Mutating a minibinder against a DUF2147 domain-containing protein

The target was a DUF2147 domain-containing protein from Erythrobacteraceae.

Target sequence: MRSALATSCFALMLGGCAFSAPADAYTVAEVLEDISSEDSKLDGKVIEIIGWLGQCGGNNCAIFSSLEDARKVAAYDELPDEEWMPAFDRGLGIGGNDAFDDRARLMQFSEVVIRGEINATWKVPPDESGTSFGCFDRCDDIRPHSIKLVL

Starting binder: MKEVLEEVLERMVKFGYSRELTERVLDQIDEAIKKGVPRGEPIPIKAPDVPEEQIRKIFTLLPFLVEKARRR

The two are predicted to dock like this:
Amino acid sequence: MRSALATSCFALMLGGCAFSAPADAYTVAEVLEDISSEDSKLDGKVIEIIGWLGQCGGNNCAIFSSLEDARKVAAYDELPDEEWMPAFDRGLGIGGNDAFDDRARLMQFSEVVIRGEINATWKVPPDESGTSFGCFDRCDDIRPHSIKLVL
Amino acid sequence: MKEVLEEVLERMVKFGYSRELTERVLDQIDEAIKKGVPRGEPIPIKAPDVPEEQIRKIFTLLPFLVEKARRR
């Protein structure tokens, strides 16, 4: 029995080496945790991220873990800061380009998968000299390549 | 831009953050903008006496207040 199980596991592992778990998109929370760490594993990599797209275009575009967070951030000018800012901090900013923005506008407040390059610059802890980095305009935790709806 | 940075300061103080420590970060942002740091490029902040959370909250507010000012 152990020999048969070992043989089957071995055969399954050989076939399982060809088994690609579906290229599971990373969640927003998983990416955020990684790029907020001192030793990001995802920085510079092209991955797929699943989440809820917020209002997108102009200076702001982000993907969130929930529709509620996306809606709070879109209402930033009408909500107390204590409501929308934590929601934004749970999300990932999406960099801009005209082609991406044109598609993204059609998918606002929908669940999407974004393929893009991860950029940890804005979230990484300060370096040994105490230096950190921010930007004052459309900051890109994700440099987007494509976007599609989750059906 | 100066008006935007002043609004960031007011909101940070309303949150209960030190005005002085917030101003140290905002002064570095203002100086970077005056030097012509391109949009979307990193602004280095070296402020070891300012809590990391406070610096991040400033940069959370800033792009939204920039956009709000552009809508006027």

All structures and binding effects here are model predictions, so experiments might show something different.

Trial 1 made P44L+I55A+L61K+L62I, and per the model, binding fell far below that of the start, which remained the working design. Binder K61 added a salt bridge to target D89, but position 62 let go of target F136, the binder shifted, and its R39 lost a salt bridge to target D137. The new charge pair apparently could not cover those losses.

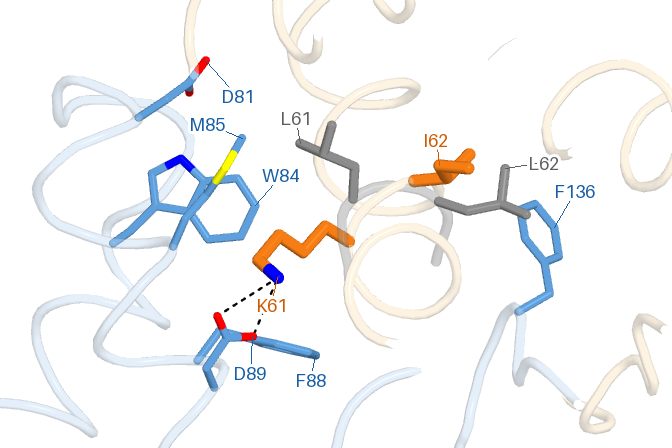
L61K+L62I near target W84, M85, D89 and F136, with old side chains gray, new ones orange and target residues blue. Each close-up shows one of several predicted models, with close polar atoms joined by dashes; the text counts only contacts that most of the models share.

For trial 2, K46N+P63I+E67P, the predicted verdict was favorable, and this became the working design. Binder P63 had only grazed the target, whereas I63 nestled against its N60, F88, F136 and C139, plausibly filling a largely hydrophobic patch. Binder N46 hydrogen-bonded to target T131 and the S129 backbone, while P67 preserved the contact with target N59. No single mutation could be credited.

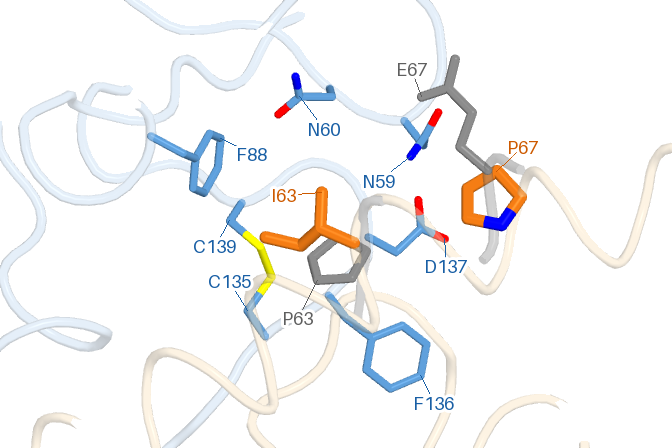
P63I+E67P near target N59, N60, F88, F136 and C139.

The I45T+N46T+A47F variant of trial 3 was predicted to lose much affinity and was dropped. Binder T45 added a hydrogen bond to target S132, but T46 gave up those to target S129 and T131, and the F47 ring found almost nothing to touch. Binder F59 and L62 also left target F136, which may have added to the cost.

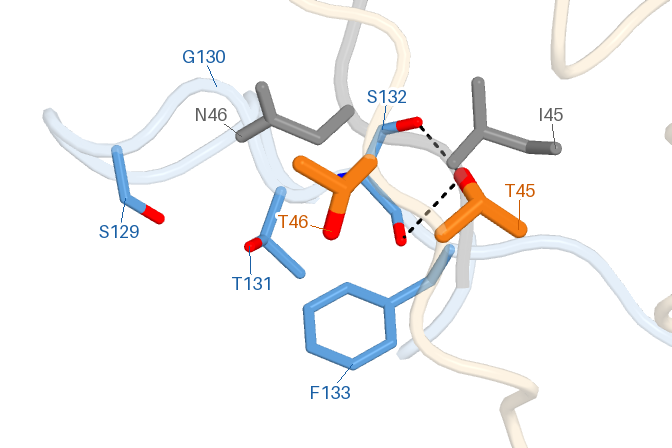
I45T+N46T beside target S129 through F133.

After I43V+E52Y+I55V in trial 4, modelled binding moved downward, leaving the working design unchanged. Binder Y52 gained hydrogen bonds to the target backbone at K123 and V124, and both valines kept their predecessors' contacts. The losses lay elsewhere, including the salt bridge from binder K68 to target D77. Shortening two isoleucines may have loosened the binder's own packing.

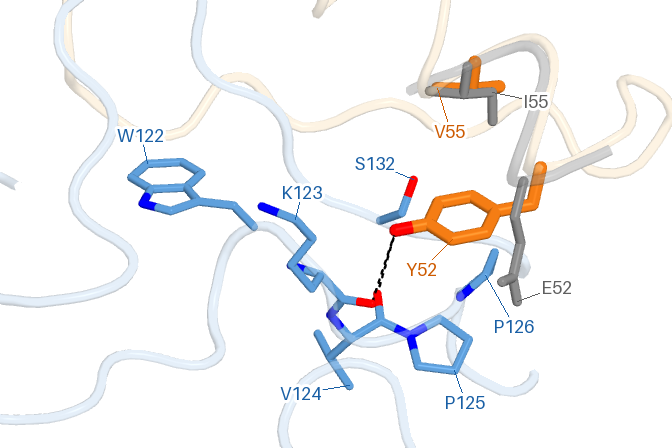
E52Y+I55V near target K123 through P126 and S132.

For I43V+F59V+I63E+F64L, trial 5, the computed verdict was strongly unfavorable, and none was kept. Binder V59 no longer reached target C135 or F136, and L64 fell short of target V73 and Y76. Binder E63 retained only target C139. Shrinking two aromatic side chains and placing a carboxylate in a nonpolar patch probably undermined the hydrophobic center of the interface.

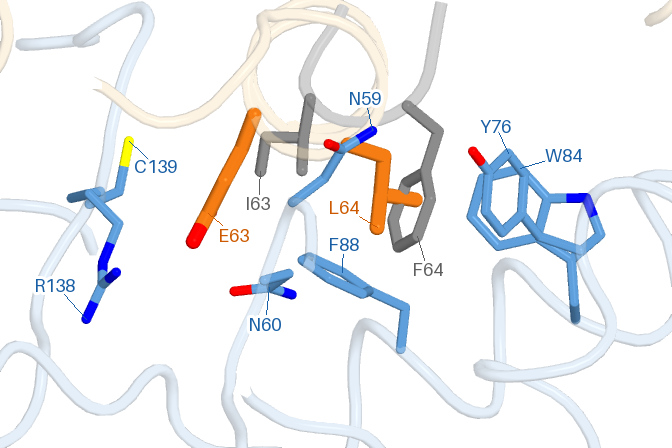
F64L+I63E near target N60, Y76, W84, F88 and C139.

Trial 6's variant, R11I+L62Q+I63V, was expected to lose a great deal of affinity and was discarded. The replaced residues had supplied a salt bridge to target D81 and nonpolar contacts around target F136. The variant could not be placed reliably on the target, so there were no new contacts to interpret.

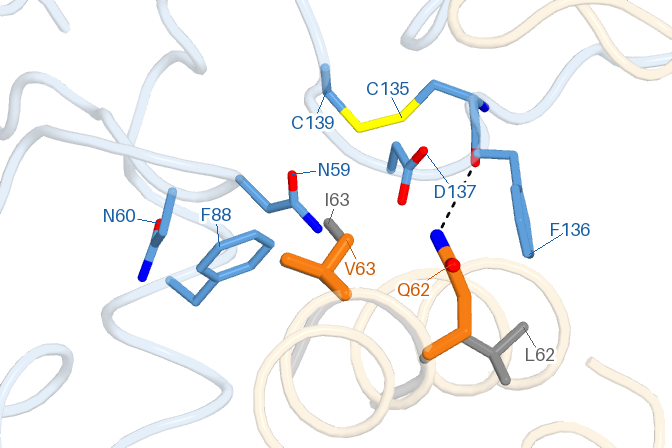
I63V+L62Q with target N60, F88, F136 and C139.

With L5F+R11H+G40R+E52Y in trial 7, predicted binding moved upward, and all four joined the working design. Binder R40 lay against target D137 and R138, where glycine had offered little. Binder Y52 hydrogen-bonded to the target's V124 backbone and rested on its P125, P126 and S132; aromatic rings stack well on prolines. Binder H11 held target D81 by a hydrogen bond instead of a salt bridge, and F5 made no lasting contact. Since E52Y also appeared in trial 4, its companions evidently mattered.

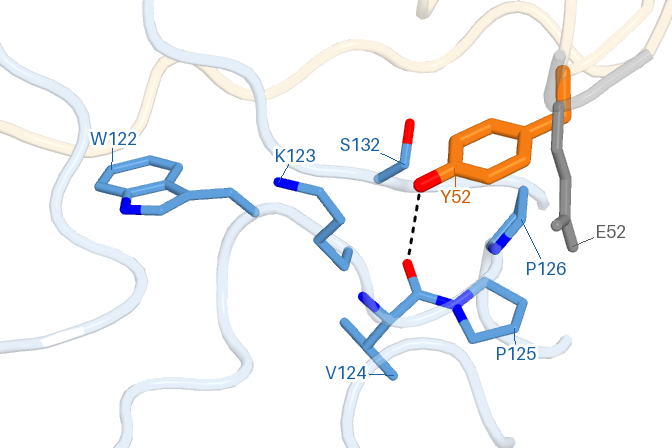
E52Y beside target V124, P125, P126 and S132.

On trial 8, F15H+R40Q+Y52E+R56G, the model's verdict was heavily unfavorable, and the working design stood. Every mutation removed contact. Binder H15 lost target E82 and M85, Q40 merely brushed target D137 and R138, E52 kept only target P126, and G56 left target K123. Removing the like-charge pairing of binder R56 with that lysine seemingly did not compensate.

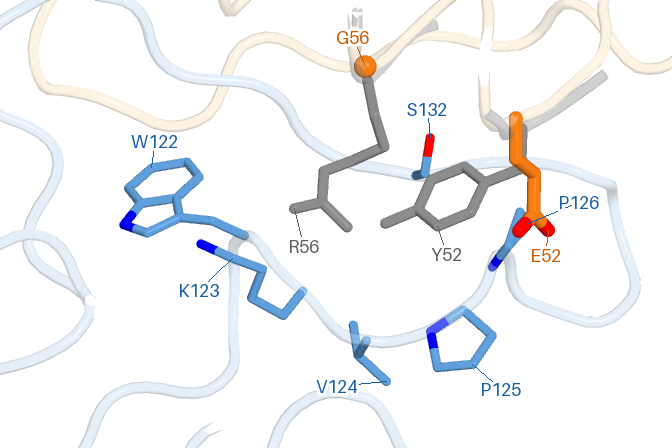
Y52E+R56G near target K123 through P126.

The H11R+F15K+N46K+V66T variant of trial 9 was predicted to keep about the same affinity and was not adopted. Binder R11 and K15 each formed a salt bridge with target D81, while K46 lost the asparagine's hydrogen bonds and T66 drew back from target F136. Gains and losses may have cancelled.

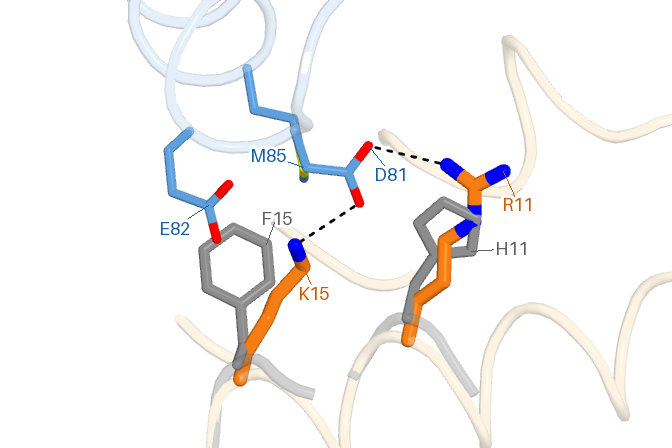
F15K+H11R near target D81, E82 and M85.

Following R39L+R40M+E41A+I63S in trial 10, computed binding declined, and the set was rejected. Binder L39 touched target F136 but could not replace the salt bridge to target D137. The small, polar binder S63 made a backbone hydrogen bond to target N60 yet lost target F88 and C139. Either loss could explain the decline.

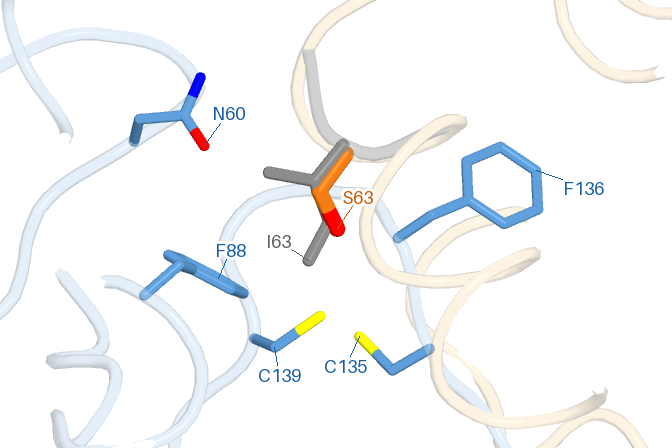
I63S among target N60, F88, F136 and C139.

For trial 11, H11R+F15L+A47L, the predicted verdict was neutral, so the working design stayed. Binder L15 covered target D81, E82 and M85 as phenylalanine had, suggesting that no ring was needed there. Binder R11 restored the salt bridge to target D81, and L47, like alanine, only skimmed target G130.

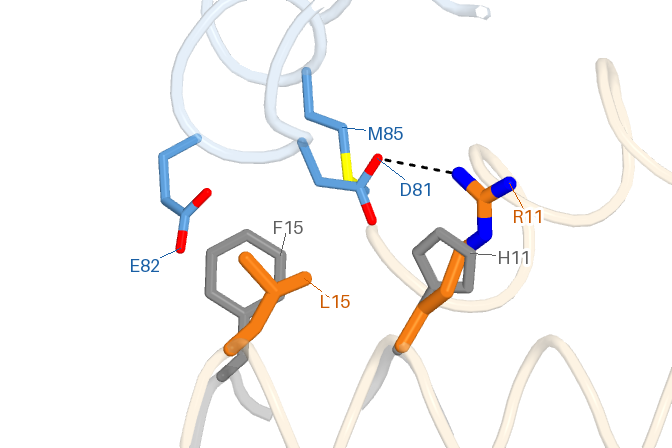
F15L+H11R beside target D81, E82 and M85.

In trial 12, the I45L+Y52F+F64P variant was predicted to lose affinity sharply and was set aside. Binder L45 kept its backbone bond to target S132. Binder F52 still lay on the target loop but, lacking a hydroxyl, lost the hydrogen bond to its V124. Binder P64 lost target V73 and F88, and proline, which has no backbone NH, may also have strained the helix.

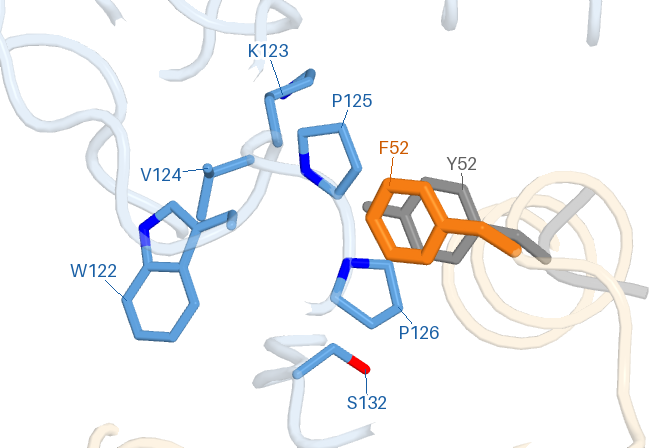
Y52F against target K123 through P126 and S132.

Trial 13 brought I43T+Y52I+F64W+R71M, and modelled binding dropped steeply, so nothing carried forward. Binder W64 kept the phenylalanine's partners and added target N60. However, binder T43 lost target F136, I52 touched only target P126, and M71 lost the hydrogen bond to target Y76. Those losses offered a likelier explanation than the larger ring, though W64 was never tested alone.

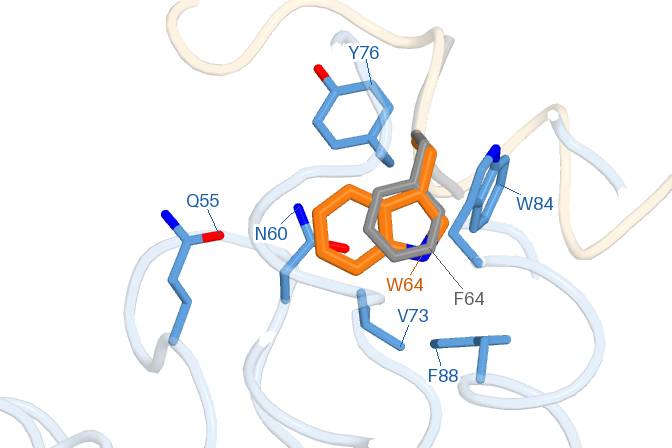
F64W among target N60, V73, Y76, W84 and F88.

For R40F+P44L+L62A, trial 14, the computed verdict was unfavorable, and the working design held. Binder F40 moved off target D137 toward target G95 and D140. Neighboring binder R39 lost its salt bridge to D137 and ended up near the like-charged target R138, a plausible penalty. Binder L44 and A62 still touched target F133 and F136, respectively.

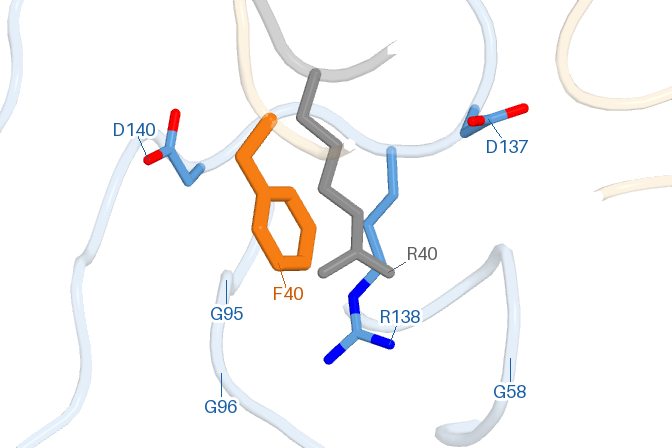
R40F near target G95, D137, R138 and D140.

The R40L+N46F+F59H+L62N variant of trial 15 was expected to lose much of its affinity and was not kept. Binder R39 again approached target R138, and binder F46 forfeited the asparagine's hydrogen bonds. With polar side chains at 59 and 62, binder positions 43, 59, 62 and 63 all lost close packing on target F136, suggesting that the nonpolar cradle around that ring had come apart.

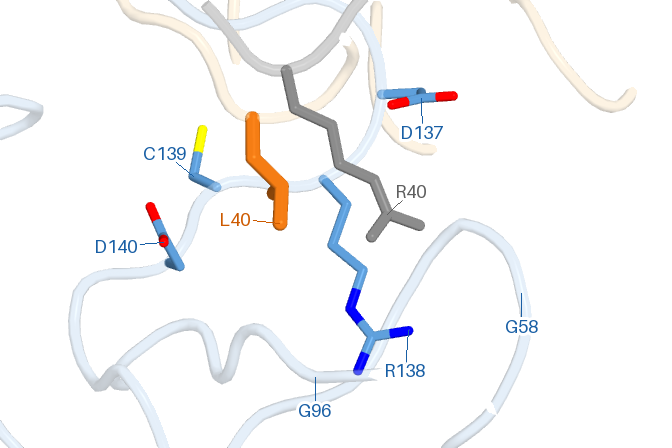
R40L near target D137, R138 and D140.

After E23Q+R40G+A47L+Y52E in trial 16, predicted binding moved far downward, and the variant was dropped. The reversions to G40 and E52 gave up packing on target D137, R138, P125 and S132 and the hydrogen bond to target V124. Binder position 23 made no lasting contact, and A47L had been tolerated in trial 11, so the reversions were the likely cause, although their shares could not be separated.

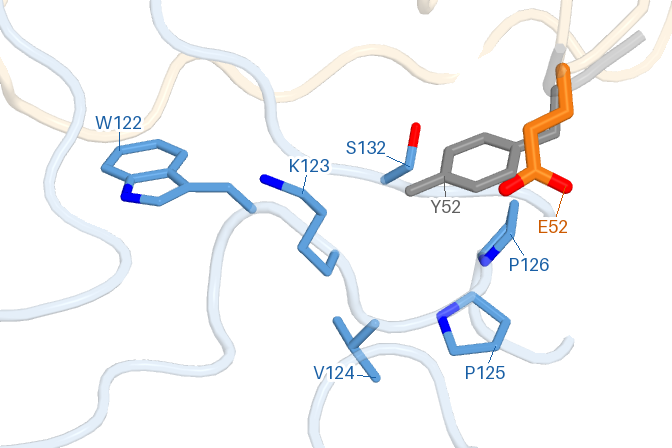
Y52E beside target V124, P125, P126 and S132.

On trial 17, R40Q+I43E+K57I, the model's verdict was strongly unfavorable, and the working design remained. Binder I43 had paired its backbone with target G134 while leaning on target F136. E43 did neither, showing that even a backbone bond can vanish when side chains change. Binder Q40 also released target D137 and R138, while I57 stayed on target M85.

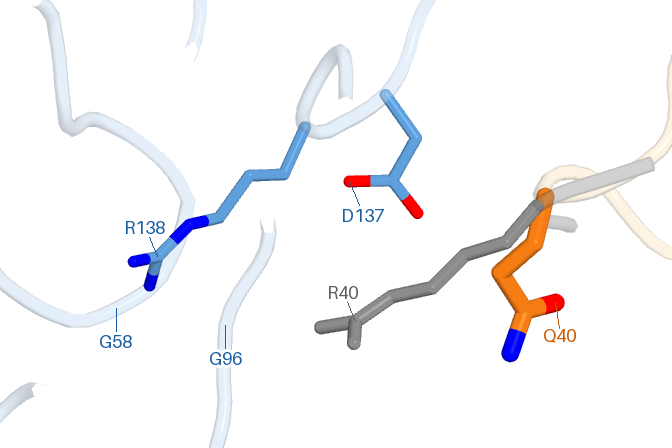
R40Q with target G58, G96, D137 and R138.

Trial 18's variant, P42A+Y52F+K57P+F59Y, was predicted to suffer a large loss of affinity and was discarded. Binder A42 lost target T121 and F52 lost the hydrogen bond to target V124, but Y59 kept the phenylalanine's contacts. Binder P57 withdrew from target M85. These modest changes did not fully explain the fall; proline may have disrupted the binder's third helix.

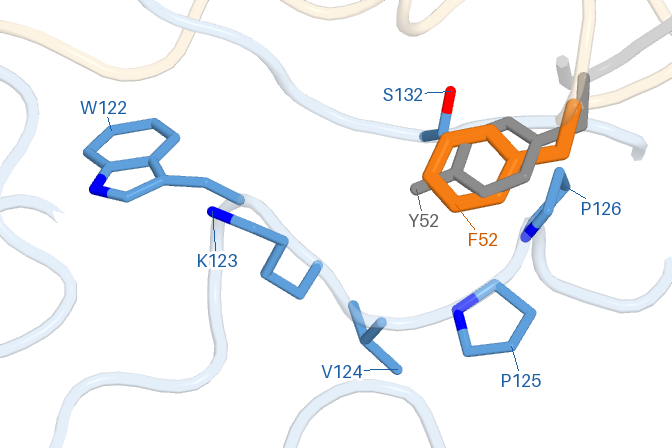
Y52F near target W122 through P126 and S132.

With H11W+K57E+L62K in trial 19, computed binding fell sharply, and the mutations were rejected. Binder E57 put a negative charge near target D89, probably repelling it. Binder K62 hydrogen-bonded to the backbone of target F136 instead of packing against that residue. Binder W11 still touched target D81, but binder R40 lost target D137 and R138.

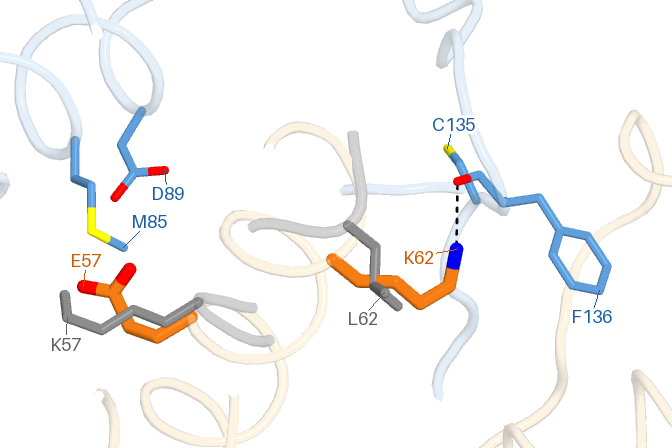
K57E+L62K near target M85, D89, C135 and F136.

The best design overall came from trial 7. It carried K46N+P63I+E67P and L5F+R11H+G40R+E52Y, and was predicted to bind far better than the start.

Final binder: MKEVFEEVLEHMVKFGYSRELTERVLDQIDEAIKKGVPRREPIPINAPDVPYEQIRKIFTLLIFLVPKARRR

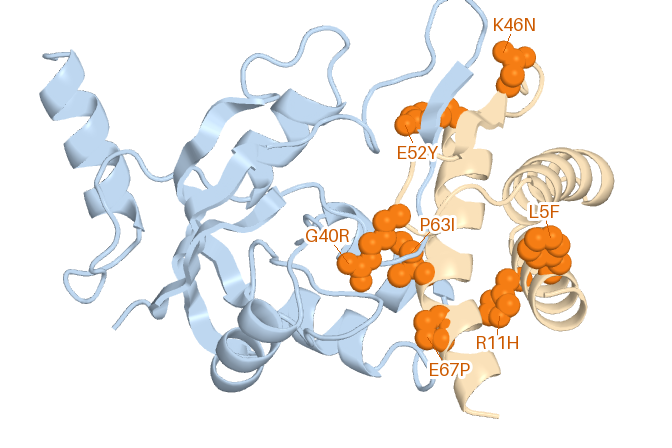
The final complex, with the target pale blue, the binder pale orange and side chains that differ from the start as orange spheres.

Because mutations always came in groups, the preferences at single positions are inferences. The predictions favored a nonpolar cradle around target F136, built from binder I43, F59, L62 and I63, with binder T60, L61 and the aromatic F64 covering the patch around target W84 and F88. Alongside, binder I43 and I45 paired their backbones with target G134 and S132.

Around that center, the predictions favored arginines at binder positions 39 and 40 beside target D137, and tyrosine at 52, whose ring and hydroxyl both suit the target's V124 to P126 loop. Binder positions 11 and 15, facing target D81, were more forgiving, accepting histidine or arginine at 11 and phenylalanine, leucine or lysine at 15. The predictions disfavored sets that put polar or charged residues in the cradle, removed either arginine or the tyrosine, introduced proline at binder position 57 or 64, or placed an acid next to target D89.